Reading an antibody interface on a putative pterin-4-alpha-carbinolamine dehydratase, one candidate at a time

The target was a bacterial protein annotated as a putative pterin-4-alpha-carbinolamine dehydratase, and the sequence used may be one domain of it. Enzymes of this family help recycle a pterin cofactor.

Target sequence: MKRLSEYPCAATPKGAPKLTDEQQRELVQQIVDWQIELNSGTAQLSRVYQVDNFVQAMAFANQITLIAEDGNHHPALLVEWGRIRVSWWSHSIGGLHLNDFVMAAKTDEIYNAL

The site combined helical residues (S5, E6, V55, Q56, A59, N62, Q63, T65, L66, E69, E109, I110, N112, A113) with loop residues R3, D52, N53 and L114. It offered greasy patches, polar side chains, and the acids E6 and E109.

The binder was an antibody Fv, a heavy and a light variable domain. Residues are numbered sequentially along each chain.

Starting design: VH: QVQLVQSGAEVKKPGSSVKVSCKASGGPFTRRLLSWVRQAPGQGLEWMGWIIARTGRTNYAQKFQGRVIITADESSNTAYMELNSLKSEDTAVYYCAKFPPGLGVPSSGGSKYDEDIWGQGTMVTVSS VL: DIVLTQTPLSLPVSLGDQASISCRSSQSLDTPGVPVQLHWYLQKPGQSPKLLIYKVSDRYSGVPDRFSGSGSGTDFTLKISRVEAEDLGVYFCSQFILLKPPTFGAGTKLELK

Predicted structure:
Amino acid sequence: MKRLSEYPCAATPKGAPKLTDEQQRELVQQIVDWQIELNSGTAQLSRVYQVDNFVQAMAFANQITLIAEDGNHHPALLVEWGRIRVSWWSHSIGGLHLNDFVMAAKTDEIYNAL
Amino acid sequence: QVQLVQSGAEVKKPGSSVKVSCKASGGPFTRRLLSWVRQAPGQGLEWMGWIIARTGRTNYAQKFQGRVIITADESSNTAYMELNSLKSEDTAVYYCAKFPPGLGVPSSGGSKYDEDIWGQGTMVTVSS
Amino acid sequence: DIVLTQTPLSLPVSLGDQASISCRSSQSLDTPGVPVQLHWYLQKPGQSPKLLIYKVSDRYSGVPDRFSGSGSGTDFTLKISRVEAEDLGVYFCSQFILLKPPTFGAGTKLELK
């Protein structure tokens, strides 16, 4: 099976079905450091990355911009000194789509390449 | 300061293979992409591929797909580039390098996060 | 792949001259919100390349202020305000986008007349 990070990403179409709980459990096995959380009733993928300081956290966020613009799919980012929380979900469906797992995996690759 | 030290020069016959090593010292081996680049005599630089040492994920230039194998061994802080089915046009200096990832903090001293690190190069000569 | 085209390929100078080298990319290197990943190297005979300018205009550690870079989109320039003997060698531009294939210009040989 192909790595999630190798899939192309595009904006999630309006009306696309949300992933089932079983589908989410299978996909999260490829992104083991991510958690599925509810935020105001919306399922989101979330991970906190540890980095050296605020400069590195901002630099990481800037690199995430590259994949977000390329895929026309954008995360929530919380940048703090020494850490960054990244959250992916599909606004158009109010939940999780394959694209969100793909972007989480690409985010991990950015982190591992820094 | 991370340093990259490569194995010594090699002379090879056409059809054989070469495996060049690149050992990191003075810092974490697994941070940043490690790329292999070659330079034929009198020619420009040609990227061959990179590896994410932490995960083993590689990406190869199309020209070398099927002939190049890049690996990393965390226990010895060493990456390897193997090039198979050598031809005379593979005669070149081979470099390992960690390029600046472009993290976007200008500073007069250069950022430790955007260090440009090159091995000394390994001359590989392919002749009969 | 992004093709980088340098001009001139050879640049004869006298010491003390101003020098200017152009790098043109086959497509825009601009991405809003992300620093442009266009860099300049100097390679002297028998040595690995040494980074001079990264992200278009930022001087790398230890690089004299007579070196400057500029440009955007597809057109980039390296300038040397007063060429010194230690500046002779081959200059090349490069682009590195994280997780994408890097590419290099063919080089410009800066040499004495």
């Amino acid at each position: 099976m192909k790595r999630l990070s190798e899939y192309p990403c595009a904006a999630t179409p309006k009306g696309a079905p949300k992933l089932t709980d079983e589908q989410q459990r299978e996909l999260v096995q490829q992104i083991v450091d991510w958690q599925i959380e509810l935020n105001s009733g919306t399922a989101q993928l979330s991970r906190v990355y540890q980095v050296d300081n605020f400069v590195q956290a901002m630099a990481f966020a800037n690199q995430i911009t590259l994949i977000a613009e390329d895929g026309n799919h954008h995360p929530a980012l919380l940048v703090e000194w020494g850490r960054i929380r990244v959250s992916w979900w599909s606004h158009s469906i109010g939940g999780l789509h394959l694209n969100d797992f793909v972007m989480a995996a690409k985010t991990d690759e950015i982190y591992n390449a820094l | 300061q991370v340093q990259l030290v490569q194995s010594g020069a090699e002379v090879k016959k056409p059809g054989s293979s070469v495996k060049v090593s690149c050992k990191a010292s003075g810092g974490p081996f697994t941070r940043r992409l490690l790329s292999w680049v070659r330079q034929a005599p009198g020619q420009g630089l040609e990227w061959m591929g990179w590896i994410i040492a932490r995960t083993g994920r590689t990406n190869y230039a199309q020209k070398f797909q099927g002939r190049v194998i890049i690996t990393a061994d965390e226990s010895s802080n060493t990456a390897y580039m193997e090039l198979n089915s050598l031809k005379s046009e593979d005669t070149a200096v081979y470099y390992c390098a960690k390029f600046p990832p472009g993290l976007g903090v200008p500073s007069s001293g250069g950022s430790k996060y955007d260090e440009d690190i090159w091995g000394q190069g390994t001359m590989v000569t392919v002749s009969s | 792949d992004i093709v980088l085209t340098q001009t001139p390929l050879s640049l004869p100078v006298s010491l003390g001259d101003q020098a200017s080298i152009s790098c043109r990319s086959s497509q825009s290197l601009d991405t809003p919100g992300v620093p442009v990943q266009l860099h300049w190297y100097l390679q002297k005979p028998g040595q690995s390349p040494k980074l001079l300018i990264y992200k278009v205009s930022d001087r790398y550690s230890g690089v004299p202020d007579r070196f400057s870079g500029s440009g955007s989109g597809t057109d980039f320039t390296l300038k040397i305000s007063r060429v010194e003997a230690e500046d002779l060698g081959v200059y090349f531009c490069s682009q590195f986008i994280l997780l994408k294939p890097p590419t290099f210009g063919a080089g410009t040989k800066l040499e004495l007349k």

The structures and the binding changes described here were all computed by models; none was measured. In the starting model, heavy R57 formed salt bridges with target E6 and E109, although target R3 placed a like charge nearby. Heavy L33 sat against target A113, and heavy I52 and T55 against N112. In CDR-H3, P101 and G102 made backbone hydrogen bonds to target Q63, while Y113 hydrogen-bonded to N53. Light L98 and L99 covered the greasy surface around target I110. Each candidate below was compared with the best design so far.

The first candidate combined heavy V105Y and heavy Y113S, both in CDR-H3. We'd expect its binding to be much weaker than the starting design's, so the start was kept. V105 had touched target V55, and Y113 had reached N53, V55 and Q56. The model could not place the variant reliably. Serine is too small to replace tyrosine's broad ring, which may have contributed, but the two effects cannot be separated.

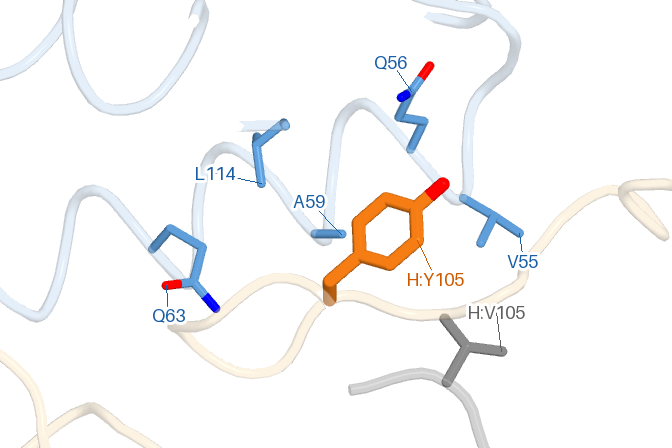
Heavy V105Y laid onto the earlier design's pose, with the old side chain gray, the new one orange, and target residues V55, Q56, A59, Q63 and L114 blue. Throughout, dashed lines are the polar contacts of just the one model drawn; only those that persist from model to model count as bonds in the text.

The next candidate paired heavy I52F in CDR-H2 with heavy Y113S. Versus the best design so far, it was probably a far weaker binder, and it was dropped. I52 had rested on target N112, and Y113 had kept its contacts with N53, V55 and Q56. Again no dependable placement emerged. Loss of the tyrosine ring is a plausible factor, though I52F may have contributed too.

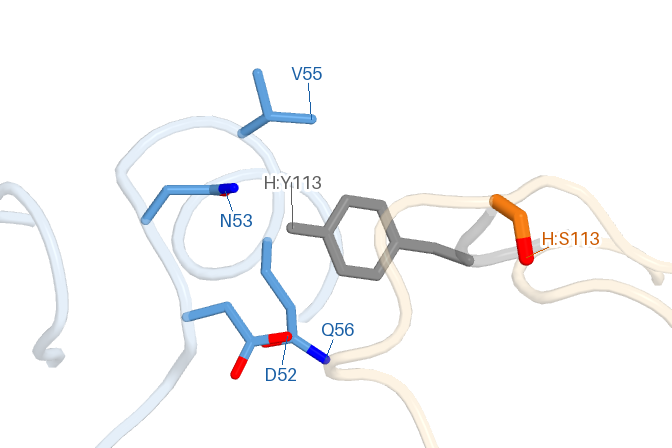
Heavy Y113S laid onto the earlier design's pose, near target D52, N53, V55 and Q56.

Heavy A53P, in CDR-H2, was evaluated on its own for its effect on binding to the target, and the predicted call was favorable. It became the best design so far. Neither alanine nor proline had a steady target contact. Elsewhere, heavy Y113 gained a hydrogen bond to target D52 and lost its packing against V55. Proline's rigidity may have steadied the loop, but the contacts do not establish that.

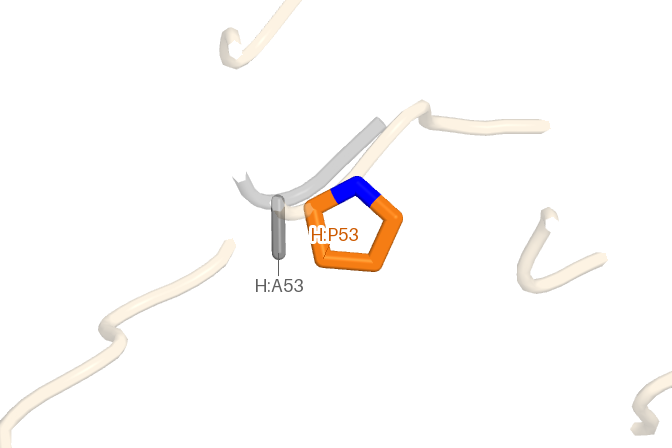
Heavy A53P, with no target residue close enough to be drawn.

When heavy R54K in CDR-H2 and heavy P100L in CDR-H3 were modeled together, the predicted stability of the complex was essentially unaffected. The best design so far stayed in place. R54 had hydrogen-bonded to target N112; K54 lay against that residue instead. Position 100 had no steady contact before or after, and Y113 lost its hydrogen bond to D52. Lysine kept the positive charge, which may be why the swap was tolerated.

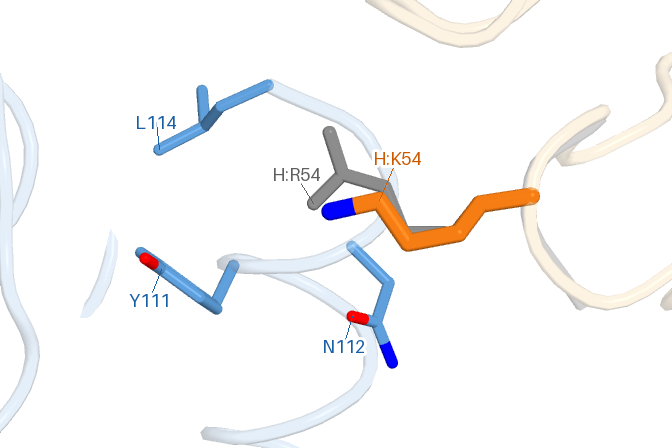
Heavy R54K near target Y111, N112 and L114.

For heavy I52R with heavy G104T, we'd expect binding to be much weaker than that of the best design so far, which was retained. By this stage I52 packed against target E109, N112 and A113, while G104, in CDR-H3, made a backbone hydrogen bond to N62. Neither new residue could be placed with confidence. Arginine is larger than isoleucine and charged, so it may have fitted poorly beside A113, but G104T could also have done harm.

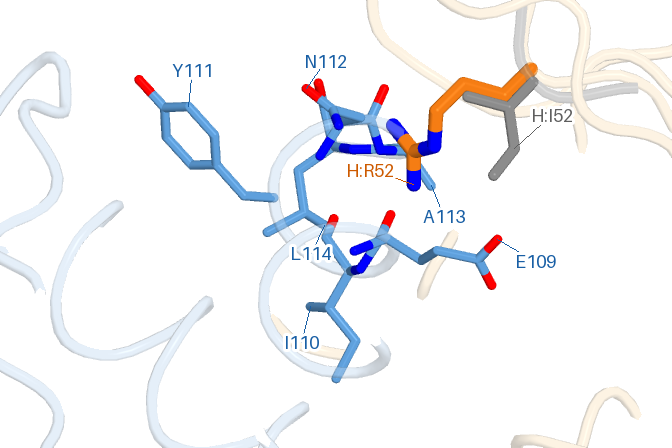
Heavy I52R laid onto the earlier design's pose, near target E109, I110, Y111, N112, A113 and L114.

Heavy F29L in CDR-H1 came together with a second use of heavy R54K. Versus the best design so far, this candidate was probably a much stronger binder, and both changes were carried forward. Position 29 touched nothing steadily in either form. K54 again packed against target N112 in place of arginine's hydrogen bond. Elsewhere, heavy R57 gained packing on target E6, P101 on L114, and Y113 on D52. The contacts do not show how the credit divides between the two changes.

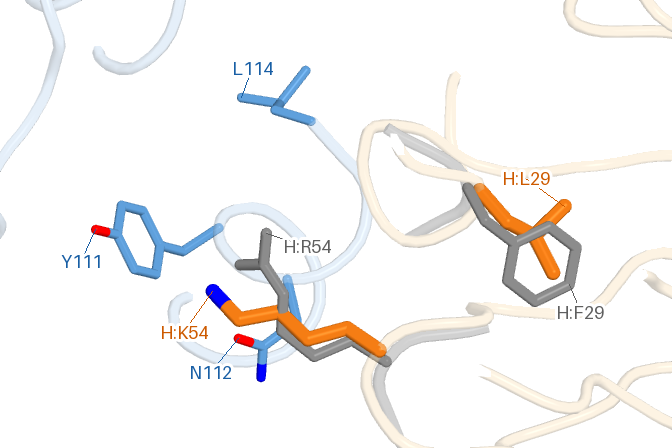
Heavy R54K and heavy F29L, with target Y111, N112 and L114.

Light L98D, in CDR-L3, was evaluated alone for its effect on binding to the target, and the predicted call was strongly unfavorable. The leucine stayed. It had packed against target Q63, I110, A113 and L114, whereas the aspartate lay against L66. A negative charge probably suits this mostly greasy pocket badly. Some contacts appeared elsewhere, including a hydrogen bond from heavy Y113 to target N53, but they did not rescue the prediction.

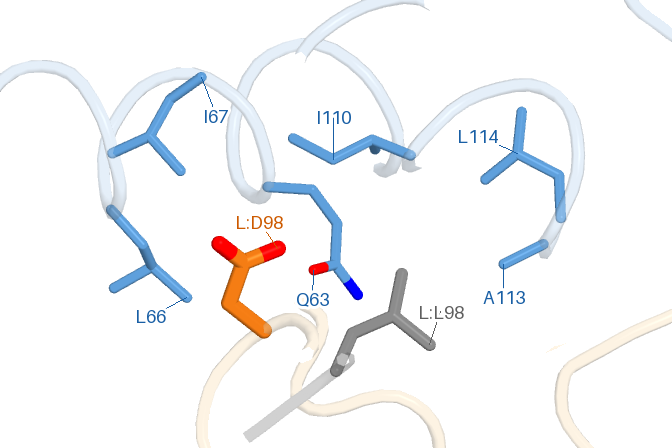
Light L98D near target Q63, L66, I67, I110, A113 and L114.

When heavy R32F in CDR-H1 and heavy P101T in CDR-H3 were modeled together, the complex with the target was predicted to be strongly destabilized. Neither was kept. R32 had packed on target L114, but F32 only grazed A113. P101 had combined a backbone hydrogen bond to Q63 with packing on L114; T101 made only slight contact with both. Y113 also lost its contacts with D52. Threonine is more polar than proline, perhaps a poorer match for L114, but R32F shares the responsibility.

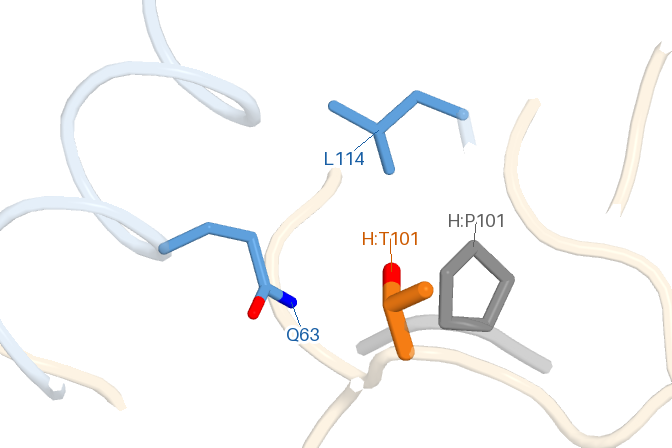
Heavy P101T near target Q63 and L114.

For heavy R32Y with heavy Y113F, we'd expect binding to be much weaker than that of the best design so far, so that design remained. R32 had packed on target L114. Y113 had hydrogen-bonded to D52 and packed on D52 and Q56. The variant had no reliable pose. Phenylalanine keeps the aromatic ring but lacks the hydroxyl, so it cannot make the tyrosine side chain's hydrogen bond; R32Y may also have mattered.

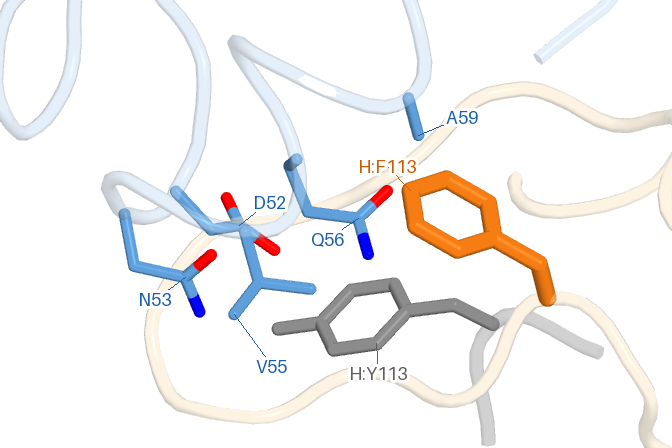
Heavy Y113F laid onto the earlier design's pose, near target D52, N53, V55, Q56 and A59.

The following candidate joined heavy L33D in CDR-H1 to heavy I52L in CDR-H2. Versus the best design so far, it was probably a far weaker binder, and it was set aside. L33 had packed on target A113 and shared a backbone hydrogen bond with it; I52 had packed on E109, N112 and A113. The model gave no trustworthy placement. Putting a charge where leucine met alanine is a likely problem, but I52L was not tested separately.

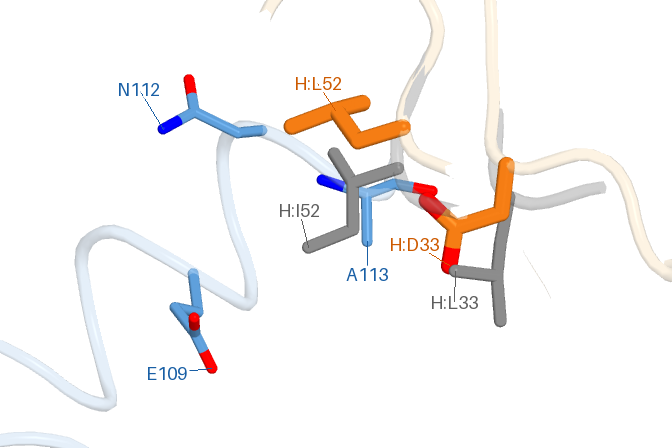
Heavy L33D and heavy I52L laid onto the earlier design's pose, near target E109, N112 and A113.

Heavy G104I, in CDR-H3, was evaluated by itself for its effect on binding to the target, and the predicted call was strongly unfavorable. Glycine was retained. It had made only light contact with target A59 and N62, and isoleucine lightly touched N62. Meanwhile, heavy Y113 lost both its hydrogen bond to D52 and its packing there. A bulky side chain in place of glycine may have disturbed the loop.

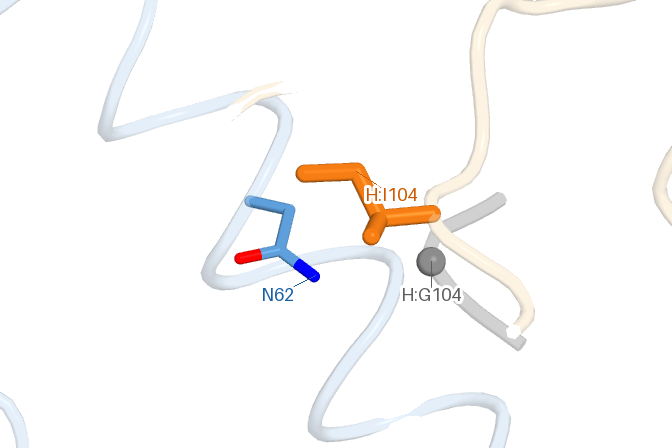
Heavy G104I near target N62.

When heavy L33F in CDR-H1 and light T31V in CDR-L1 were modeled together, the complex with the target was predicted to be strongly destabilized, and the best design so far was unchanged. Heavy L33 had its backbone bond and packing at target A113, while light T31 packed on L66 and E69. Neither replacement could be placed confidently. Phenylalanine is greasy but larger than leucine, so size may have been a problem at A113; the light-chain change remains a possible cause.

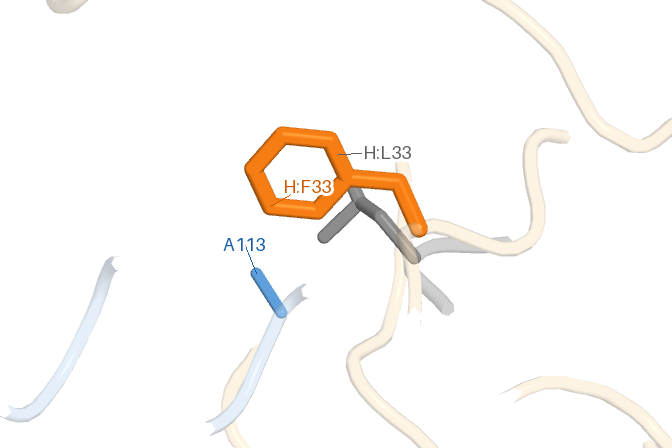
Heavy L33F laid onto the earlier design's pose, near target A113.

Heavy L103V in CDR-H3 was joined by light G33L in CDR-L1. For this candidate, we'd expect binding to be stronger than that of the best design so far, and it took over that role. V103 kept the packing on target A59 and added a backbone hydrogen bond to Q56. Light L33 packed on N62 and T65 and made a backbone hydrogen bond to N62, where glycine had only brushed past. Leucine's added greasy surface may have helped, although the two changes were not separated.

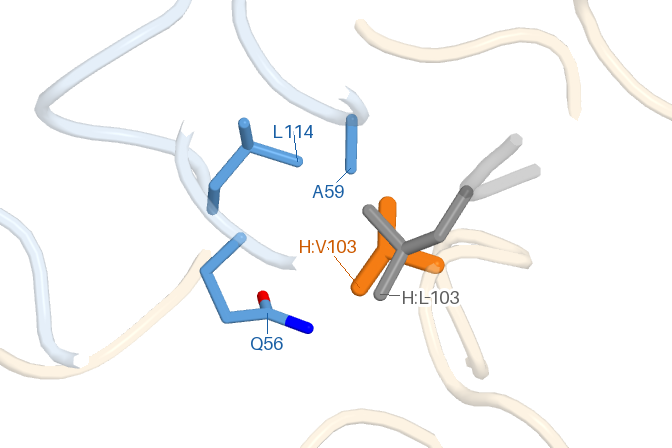
Heavy L103V near target Q56, A59 and L114.

Heavy P101T returned with heavy S107G, both in CDR-H3. Versus the best design so far, this was probably the weaker binder, and it was not adopted. P101 had packed on target L114, while T101 only lightly met Q63 and L114. Position 107 had no steady contact in either form. Less greasy contact at L114 fits the result, but does not isolate the cause.

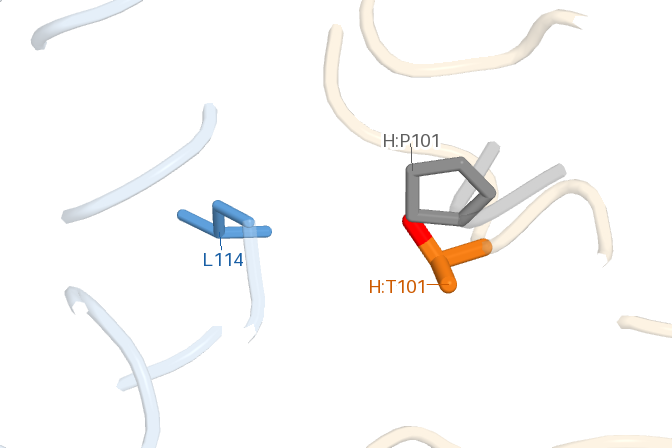
Heavy P101T near target L114.

Heavy P101T with light F96Y, in CDR-L3, was evaluated for its effect on binding to the target, and the predicted call was unfavorable. The best design so far held. T101 again reduced the packing on target L114 to a light touch, and position 96 had no steady contact as phenylalanine or tyrosine. The weakened contact at 101 is the clearer clue, not proof.

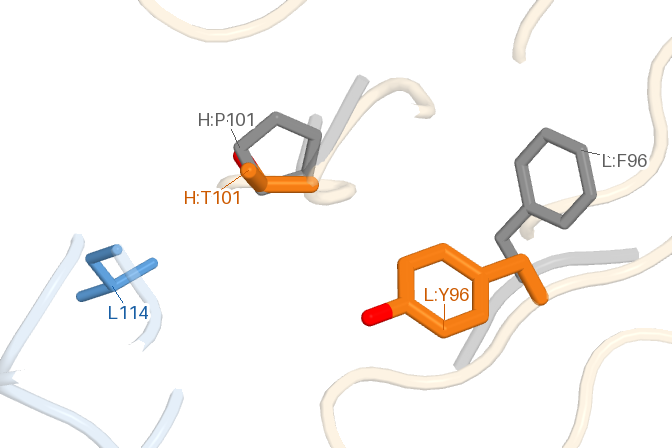
Heavy P101T and light F96Y, with target L114.

When heavy P100L and heavy P101T were modeled together, the complex with the target was predicted to be strongly destabilized, so both prolines stayed. T101 made a backbone hydrogen bond to target Q63 but lost the packing on L114. Heavy V103 lost its backbone bond to Q56, and Y113 lost its hydrogen bond to D52 and its packing on Q56. Replacing two rigid prolines may have loosened the loop.

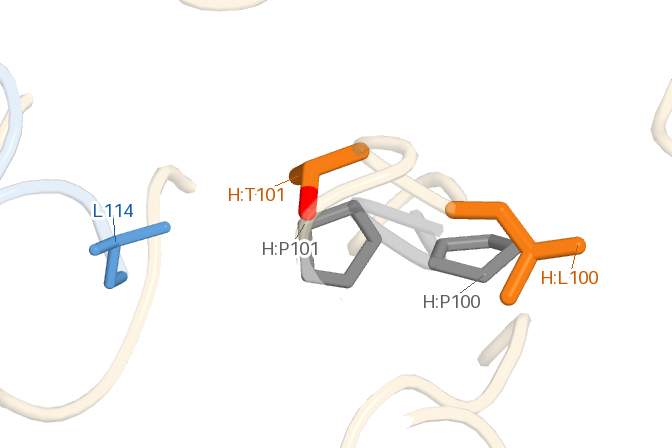
Heavy P101T and heavy P100L, with target L114.

Heavy P101T was also combined with light P35G in CDR-L1. We'd expect its binding to be much weaker than that of the best design so far, which was kept. Here T101 did pack on target L114 and made a backbone hydrogen bond to Q63, so local contact loss cannot explain the result. Position 35 had no steady contact. Heavy R31 gained contacts with Y111, but R32 lost L114, V103 lost its bond to Q56, and Y113 lost its bond to D52.

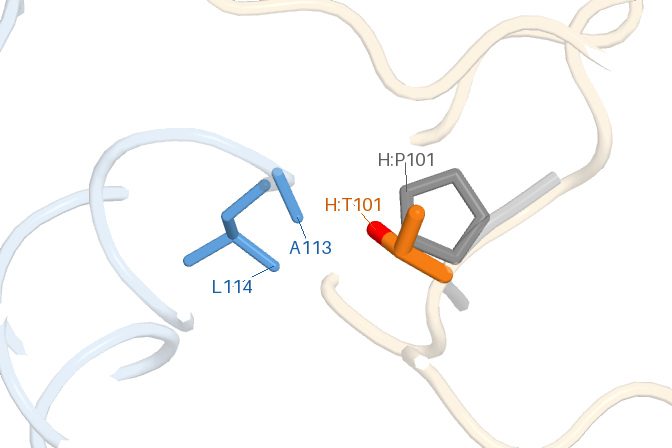
Heavy P101T near target A113 and L114.

The overall best design therefore carried heavy F29L, A53P, R54K and L103V, plus light G33L. It was predicted to bind far more strongly than the start, with a confidently modeled interface.

Final design: VH: QVQLVQSGAEVKKPGSSVKVSCKASGGPLTRRLLSWVRQAPGQGLEWMGWIIPKTGRTNYAQKFQGRVIITADESSNTAYMELNSLKSEDTAVYYCAKFPPGVGVPSSGGSKYDEDIWGQGTMVTVSS VL: DIVLTQTPLSLPVSLGDQASISCRSSQSLDTPLVPVQLHWYLQKPGQSPKLLIYKVSDRYSGVPDRFSGSGSGTDFTLKISRVEAEDLGVYFCSQFILLKPPTFGAGTKLELK

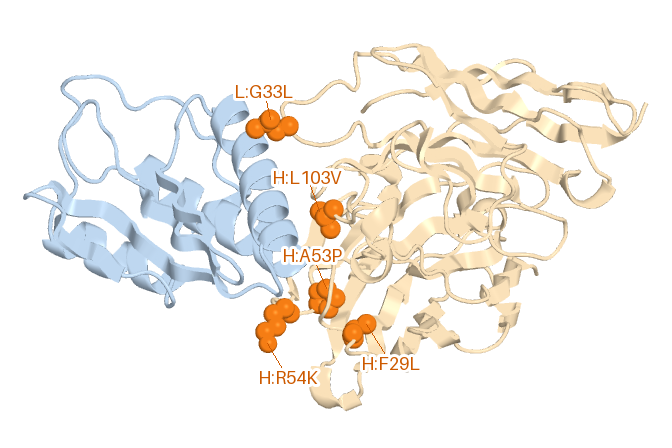
The whole final complex, with the target pale blue, the binder pale orange, and side chains that differ from the start shown as orange spheres.

What does this target want from a binder? The predictions favor a greasy light L98 against target I110, A113 and L114; aspartate there, tested alone, was strongly disfavored. They also favor keeping glycine at heavy 104, where isoleucine alone did badly and threonine failed in a pair.

Other lessons carry more doubt because changes came together. Heavy Y113 appears to need both its ring and its hydroxyl near D52 and Q56, since serine and phenylalanine both accompanied large losses. Heavy L33 and I52 seem best left as medium-sized greasy residues, although even I52L appeared in a poor pair. Heavy P101 looks preferable to threonine beside L114: all five pairings with threonine were predicted to be worse, even when contact survived. Heavy R32 is also worth keeping, as both aromatic replacements appeared in poor pairs.

Lysine at heavy 54 suits N112 acceptably, and leucine at light 33 adds useful contact near N62 and T65, though neither was tested alone. Proline at heavy 53 was favored alone without touching the target. Heavy R57 was never varied, but its positive charge matches E6 and E109, so keeping it is sensible. Above all, the predictions advise against placing a negative charge in the greasy patch, adding bulk at heavy G104, or trimming the tyrosine at heavy 113.